Scientist: The target is a haloacid dehalogenase/epoxide hydrolase from Trichococcus: MKLEAAIFDLDGTLLDSMPIWQGLGENYLLQKKVQPAPGLQDALKTMSLTQAAQHFRAAYGLHETEATILTEIETLISGLYRYEVPLKAGAAEYLQTLQEQNVKMCIATATERHLAESALERLDIRRYFSTVLTSSEVRAGKDNPLIYQRALEHLGAPLTKTVVFEDALHAIETATAAGFRVVGVYDETAAQDRERIEALTEQYIYSFSDWKG

The starting design is a minibinder of 71 residues: MRKRKIKLTEKEKKVARKYFDRHLGRLPGLSPEKKERLFEVFLENLSGADSEDNPFYEVLQEMKEEWKKLQ

This is the structural model for those sequences.
């Protein structure tokens, strides 16, 4: 069956960006000359950036305002997306292949627009995607299928000829429950979920050069 | 289209550099090249701070006050 459309997640799927997010809080505190407590990374997994800034002030005694902490963190993250975060293995070549096959493509991401656009432009892959959809702009996270449904509507392809590429179990569960064909993309942050991801997806790849679609 | 951006004058960029150097520019482990790249990102984020809803708005107002003192 020929693929007509593809919907790509960004962080952990096209971008090898999860190491940035895993180390962000610890690196920020160390740069402020404050020792991170054990378990900081786990605590931050459930927080927004605003909540993280509040936490840094309350638990680590930073004197900066929440606004200052947020802008410092945002500048550091923005710099990493603009200059450093790499593509996942084989991603650029696969996107070129899909373009040559006239597959319509877009991004559906929880990443903020300015970060996504910056990375896509630097990596010279923005041109492959007719649009970028963000969770903030659709006002729904990936526990809700809305972002994938909006992407499908934009691309105008049948559900049966459209594939979603995702790395995170919760997003894969959402997309499969809504009837999307899903290809899982390996990311270390989801390694513990391997068996469940394999059960839900039509293929689980470690490199885009392994995709047999 | 991209969000509207505020153009910073060369004098405002000098104030932004001073602010950056006091905060992010002091971070250990920054090569001169990485520091300059980070400053460019800082400037771009400031140029997008056109309303109170932007987290960089407060920083931009602080810098404008510093700029007035230099006039």
């Amino acid at each position: 069956m020929k693929l007509e459309a593809a919907i790509f997640d960004l962080d952990g799927t096209l971008l090898d960006s999860m190491p940035i997010w895993q180390g962000l809080g610890e690196n920020y505190l160390l740069q402020k000359k404050v020792q991170p407590a054990p378990g900081l990374q786990d605590a931050l997994k459930t927080m927004s950036l605003t909540q993280a800034a509040q936490h840094f002030r309350a638990a680590y005694g930073l004197h900066e305002t929440e606004a200052t902490i947020l802008t410092e963190i945002e500048t550091l993250i923005s710099g990493l997306y603009r200059y450093e975060v790499p593509l996942k293995a084989g991603a650029a070549e696969y996107l070129q292949t899909l373009q040559e096959q006239n597959v319509k493509m877009c991004i559906a991401t929880a990443t903020e627009r300015h970060l996504a656009e910056s990375a896509l432009e630097r990596l010279d892959i923005r041109r492959y995607f007719s649009t970028v959809l963000t969770s903030s702009e659709v006002r729904a996270g990936k526990d809700n299928p809305l972002i994938y449904q909006r992407a499908l509507e934009h691309l105008g392809a049948p559900l049966t000829k459209t594939v979603v590429f995702e790395d995170a179990l919760h997003a894969i569960e959402t997309a499969t429950a809504a009837g999307f064909r899903v290809v899982g993309v390996y990311d270390e942050t989801a390694a513990q979920d391997r068996e469940r991801i394999e059960a839900l997806t039509e293929q689980y790849i470690y490199s885009f050069s392994d995709w047999k679609g | 289209m991209r969000k509207r951006k505020i153009k910073l004058t060369e004098k405002e960029k000098k104030v932004a550099r001073k602010y950056f150097d006091r905060h992010l520019g002091r971070l250990p482990g920054l090569s001169p090249e990485k520091k300059e790249r980070l400053f460019e990102v800082f400037l771009e984020n400031l140029s997008g701070a056109d309303s109170e809803d932007n987290p960089f708005y407060e920083v931009l107002q602080e810098m404008k006050e510093e700029w007035k003192k230099l006039q």

Where do they meet?

Colleague: On a helical face of the target. Binder L24, L27, L38, V41 and F42 cover a patch around target T75 and L76. On one side, binder R37, E40 and E44 meet target R82 and Y83; on the other, binder helix 3 lies against target A67, T71 and E74. However plausible, these structures and binding effects are predictions, not measurements.

Scientist: With that design as our reference, is the L24Q and F42L mutant an upgrade or a downgrade?

Colleague: A large predicted downgrade. In the reference, L24 in helix 1 rests against target E72, T75 and L76, and F42 in helix 2 against T75. The mutant cannot be placed reliably. Reduced hydrophobic coverage is a likely cause, but either replacement could be responsible.

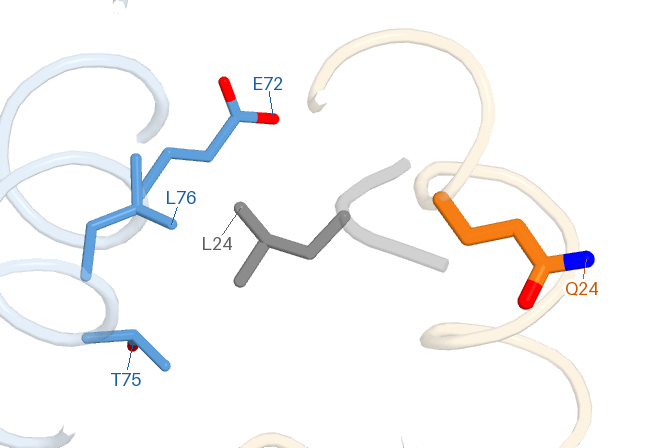
L24Q overlaid on the reference pose near target E72, T75 and L76, with the old side chain gray, the new one orange and target residues blue. Dashes in these pictures mark polar contacts in a single prediction; a bond that most other predictions lack is treated as absent in the text.

Scientist: Will the target be bound less tightly after R37E and N45R?

Colleague: Yes, far less tightly, the prediction says. Both sit in helix 2, where R37 leans on target Y83 and N45 grazes target E74, T75 and S78. One replacement reverses a charge and the other adds bulk, but no dependable pose shows which matters.

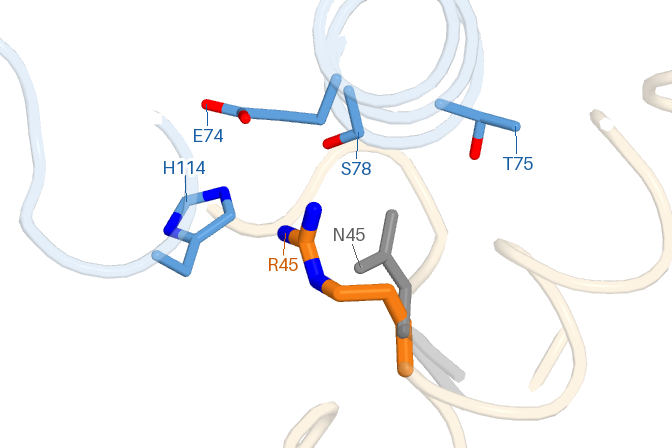
N45R overlaid on the reference pose near target E74, T75, S78 and H114.

Scientist: Could F42Q with P55R cost the binder some of its grip?

Colleague: Yes, the modelled grip loosens greatly, and the placement is uncertain. The ring against target T75 is gone, as is a loop proline skimming target A67 and T71. Poorer packing or a floppier loop might contribute.

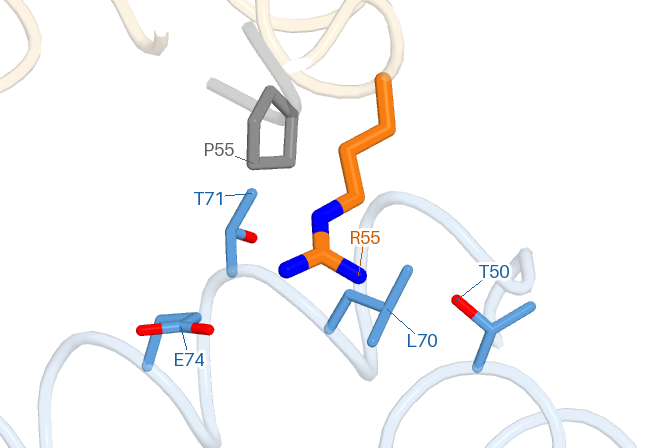
P55R overlaid on the reference pose near target L70, T71 and E74.

Scientist: After H23R and L27V, does binding go down?

Colleague: Yes, predicted binding goes down. H23 in helix 1 normally touches target E72, while loop residue L27 reaches target Q31 and L76. Valine may fall short, or arginine may fit poorly, but the mutant's contacts are too uncertain to tell.

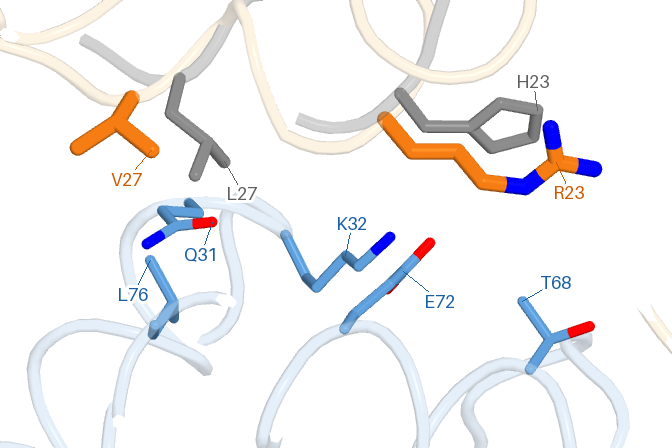
H23R and L27V with target Q31, K32, T68, E72 and L76.

Scientist: Is V59T expected to enhance or reduce affinity?

Colleague: It is expected to enhance it. This helix 3 valine lies against target T71. Threonine has nearly the same shape but brings a hydroxyl, and its hydrogen bond to T71 plausibly explains the gain. Binder F42 also picks up target T71, and binder P55 settles against target E74. This mutant becomes the reference.

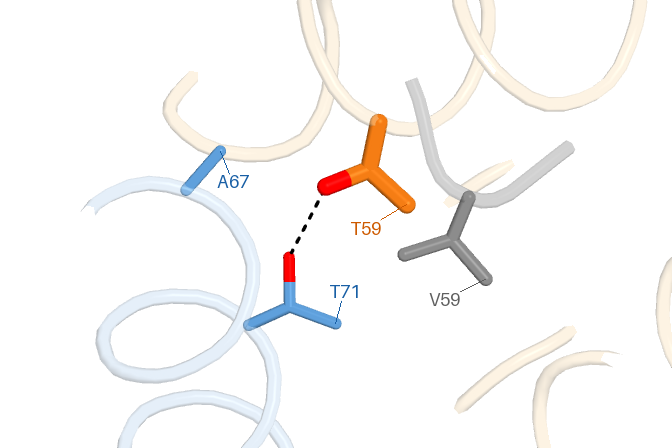
V59T with target A67 and T71.

Scientist: What does V41L do to the strength of the complex?

Colleague: It weakens the modelled complex sharply. In the current pose, either side chain reaches from helix 2 to target S78 and R82. Elsewhere, binder L38 loses target L76 and binder E40 loses its hydrogen bond to target Y83, although binder K34 gains a salt bridge to target E84. The larger leucine may wedge the helices apart.

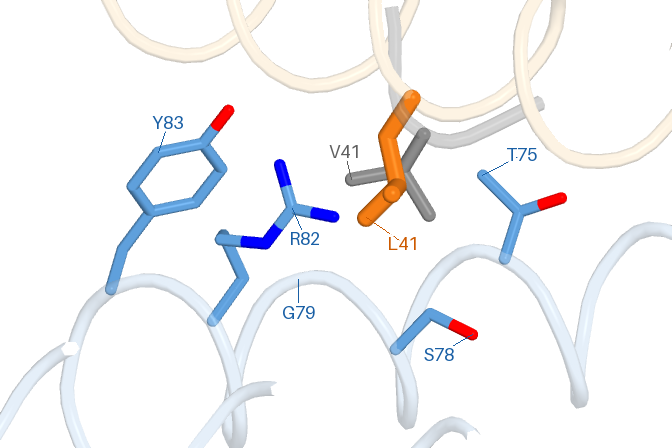
V41L with target T75, S78, G79, R82 and Y83.

Scientist: For binding, is P55H an upgrade or a downgrade?

Colleague: A computed downgrade. The loop proline rests on target E74, whereas histidine hydrogen-bonds to it and touches target L70 and T71. Those contacts do not explain the loss; perhaps proline's rigidity helps position helix 3.

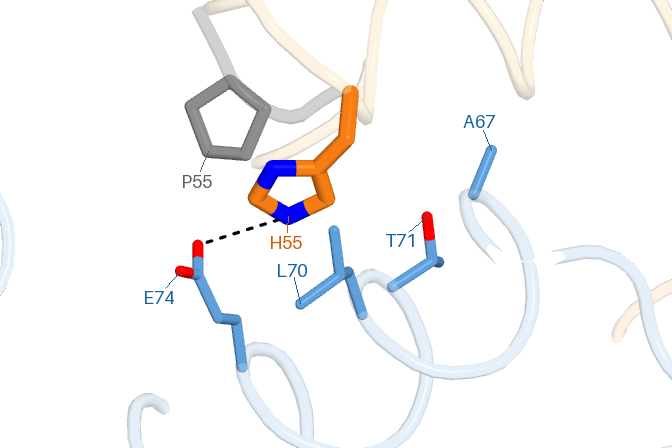
P55H with target A67, L70, T71 and E74.

Scientist: Will the target be held less tightly after F56Y?

Colleague: No, more tightly, by prediction. The helix 3 ring stays against target T71 and E74, and its new hydroxyl hydrogen-bonds to both the backbone and side chain of target T75. It seems to satisfy polar groups without sacrificing packing. The reference now carries F56Y and V59T.

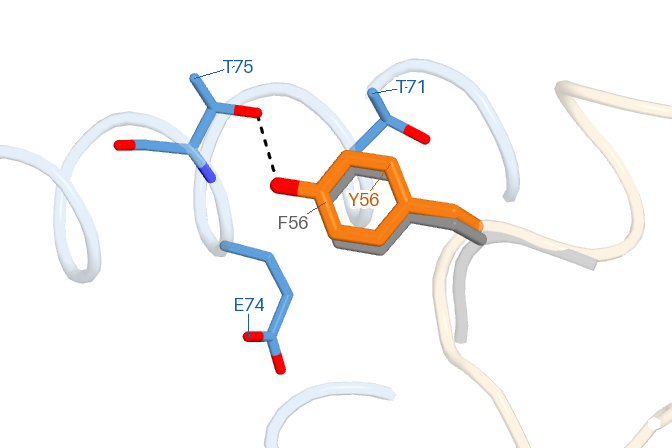
F56Y with target T71, E74 and T75.

Scientist: Could R37L with F42R loosen the binder's grip?

Colleague: Yes, the predicted grip is far looser, with no trustworthy pose. In helix 2 of the reference, R37 meets target Y83 and F42 meets target T71. Burying a charge in place of the ring could be costly, though the two effects cannot be separated.

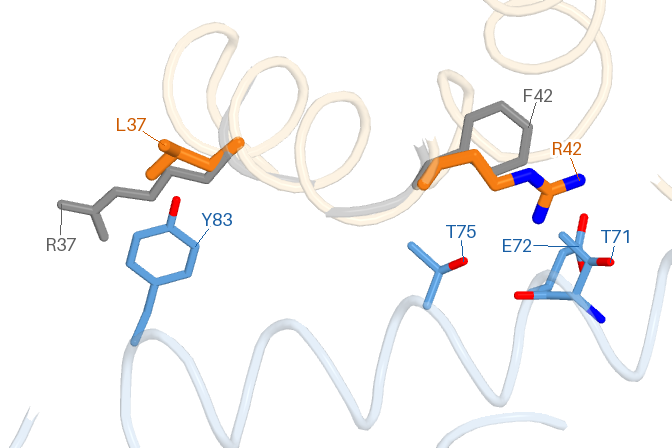
R37L and F42R overlaid on the reference pose near target T71, E72, T75 and Y83.

Scientist: Does binding drop after Y19H?

Colleague: Yes, it is predicted to drop. From helix 1, Y19 hydrogen-bonds to target T68 in the reference, while histidine makes no lasting contact. It is probably too short to span the gap.

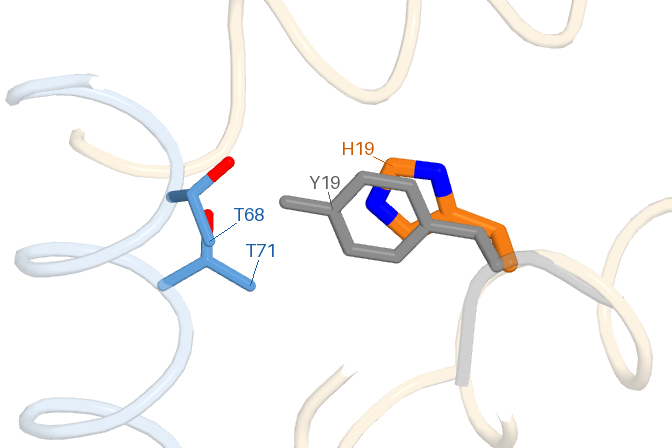
Y19H with target T68 and T71.

Scientist: Should we expect E40D to raise or lower affinity?

Colleague: Neither; expected affinity stays about level. E40 in helix 2 hydrogen-bonds to target Y83, which the shorter aspartate only brushes. That bond seems to be worth little, perhaps because water competes for it. The reference keeps E40.

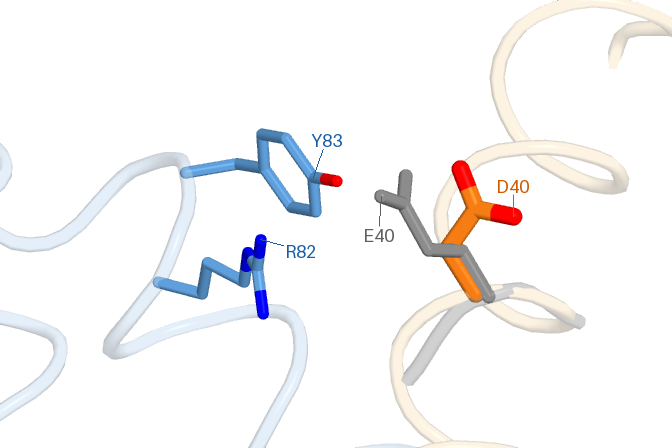
E40D with target R82 and Y83.

Scientist: How does T59N affect the strength of the complex?

Colleague: It weakens it in the prediction. Asparagine keeps a hydrogen bond to target T71 and adds one to the backbone of target A67. However, binder Y19 and H23 trade target T68 for other partners, and binder P28 leaves target Q31. Accommodating asparagine may disturb the wider fit.

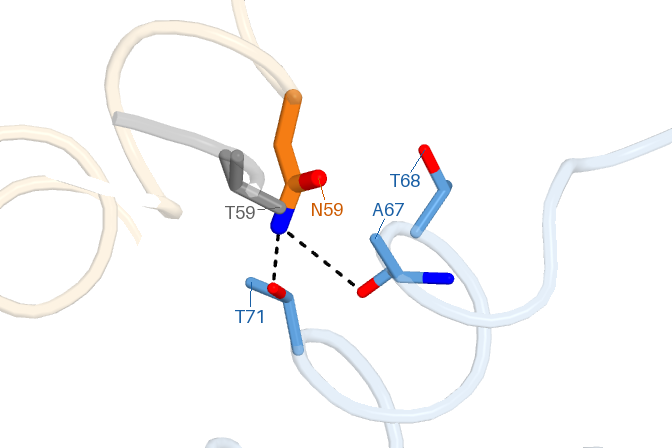
T59N with target A67, T68 and T71.

Scientist: Is the L27K mutant a step up or down?

Colleague: A large step down in predicted binding. The loop leucine touches target Q31 and L76, but lysine retains only Q31. The binder shifts, with Y19 and H23 leaving target T68 and N45 moving its hydrogen bond from target S78 to T75. A charged side chain is probably a poor cover for target L76.

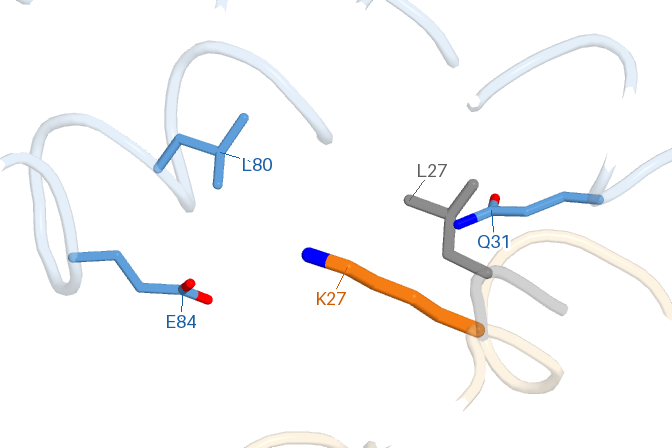
L27K near target Q31, L80 and E84, with the old binder overlaid on the new pose.

Scientist: Will R37D and E44W leave the target less tightly bound?

Colleague: Yes, less tightly, as modelled. In helix 2, D37 still touches target Y83, but W44 gives up the salt bridge to target R82 and only grazes target H114. New contacts from binder L27 and P28 to target K32 and K33 do not compensate. The lost charge pair is a reasonable suspect, though neither replacement appears alone.

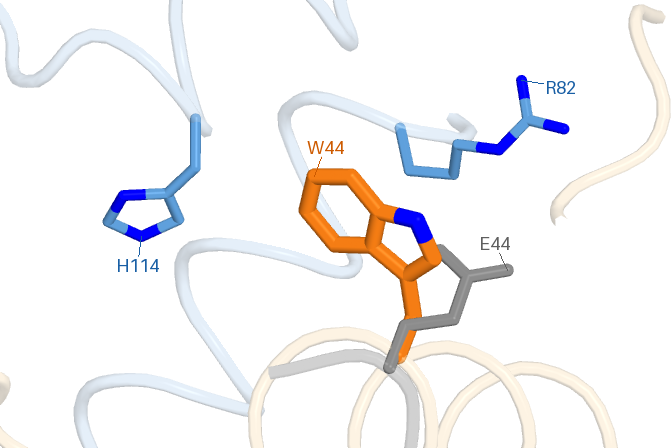
E44W with target R82 and H114.

Scientist: Could R37L with V41S cost some grip?

Colleague: Yes, a great deal of predicted grip, leaving no clear placement. Reference R37 lies on target Y83, and V41 on target S78 and R82. Serine may be too small and polar for that space, but R37L could also contribute.

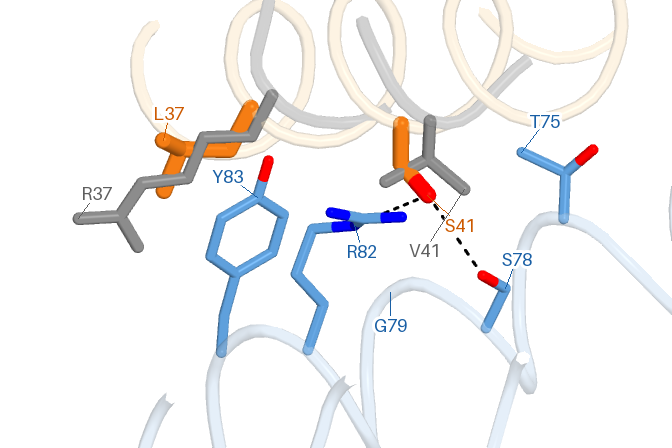
R37L and V41S with target T75, S78, G79, R82 and Y83.

Scientist: With L38N and E40T, does binding fall?

Colleague: Yes, computed binding falls steeply, and the pose is unresolved. In helix 2, L38 covers target T75 and L76, and E40 bonds to target Y83. The tolerance of E40D points toward the lost leucine, but threonine is a different replacement, so that remains an inference.

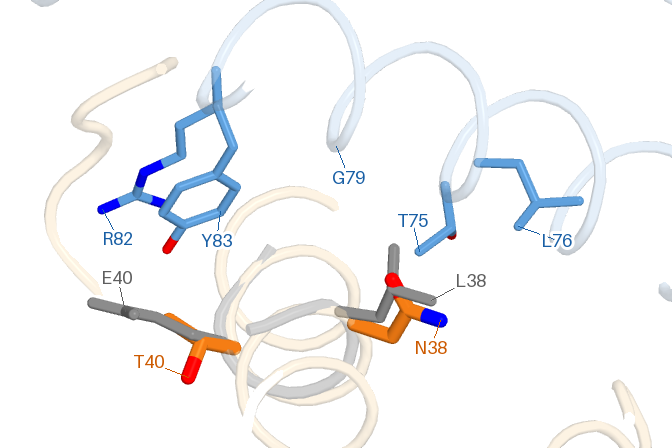
L38N and E40T overlaid on the reference pose near target T75, L76 and Y83.

Scientist: Are L8F and L30F together expected to enhance or reduce affinity?

Colleague: They are expected to enhance it, and both join the reference. Neither loop leucine has a steady target contact. F8 still has none, but F30 reaches target L76, and binder L27 gains target K32. Extra hydrophobic coverage by F30 is the simplest reading, although an indirect effect of F8 is possible.

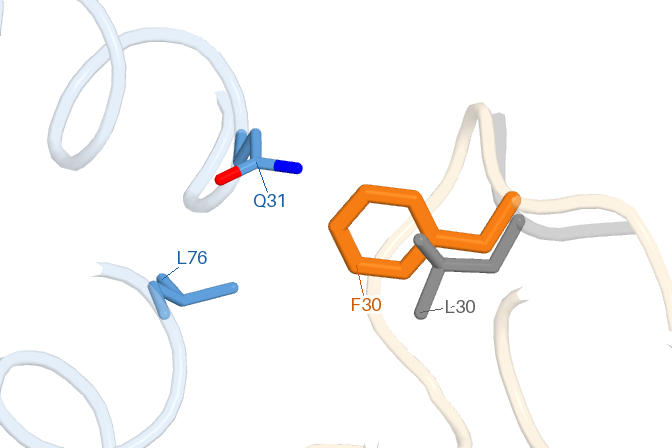
L30F with target Q31 and L76.

Scientist: Which design ranks highest overall?

Colleague: The one carrying L8F, L30F, F56Y and V59T, predicted to bind far better than the start: MRKRKIKFTEKEKKVARKYFDRHLGRLPGFSPEKKERLFEVFLENLSGADSEDNPYYETLQEMKEEWKKLQ

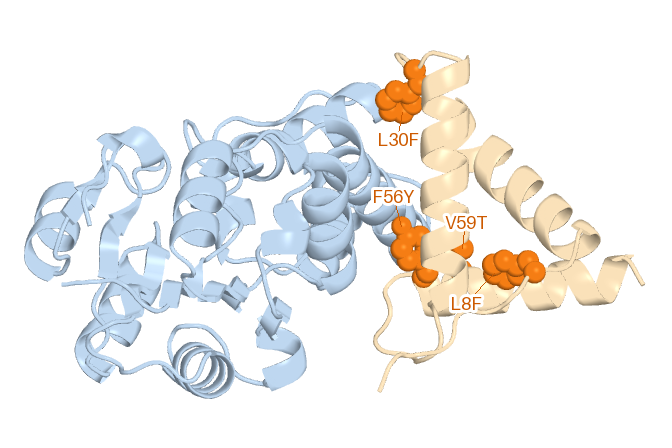
The whole final complex, with the target pale blue, the binder pale orange and side chains that differ from the start as orange spheres.

Scientist: What does this target want from a binder?

Colleague: The predictions favor a hydrophobic center around target T75 and L76, supplied by binder L24, L27, F30 and L38, with F42 nearby and a compact valine at 41. The evidence is most direct for L27 and V41, since the others change only in pairs.

Beside that center, they favor hydroxyl groups that reach the target's threonines: binder Y19 to T68, T59 to T71 and Y56 to T75. They also favor keeping binder P55 and, less certainly, R37 against target Y83 and E44 paired with target R82. Binder position 40 accepts either acidic residue.

They disfavor charged or polar replacements in the center, the bulkier leucine at 41 and a shorter reach at 19. Extra hydrogen bonds alone are not enough, as P55H and T59N suggest; they seem to help when the side chain preserves a shape that already fits.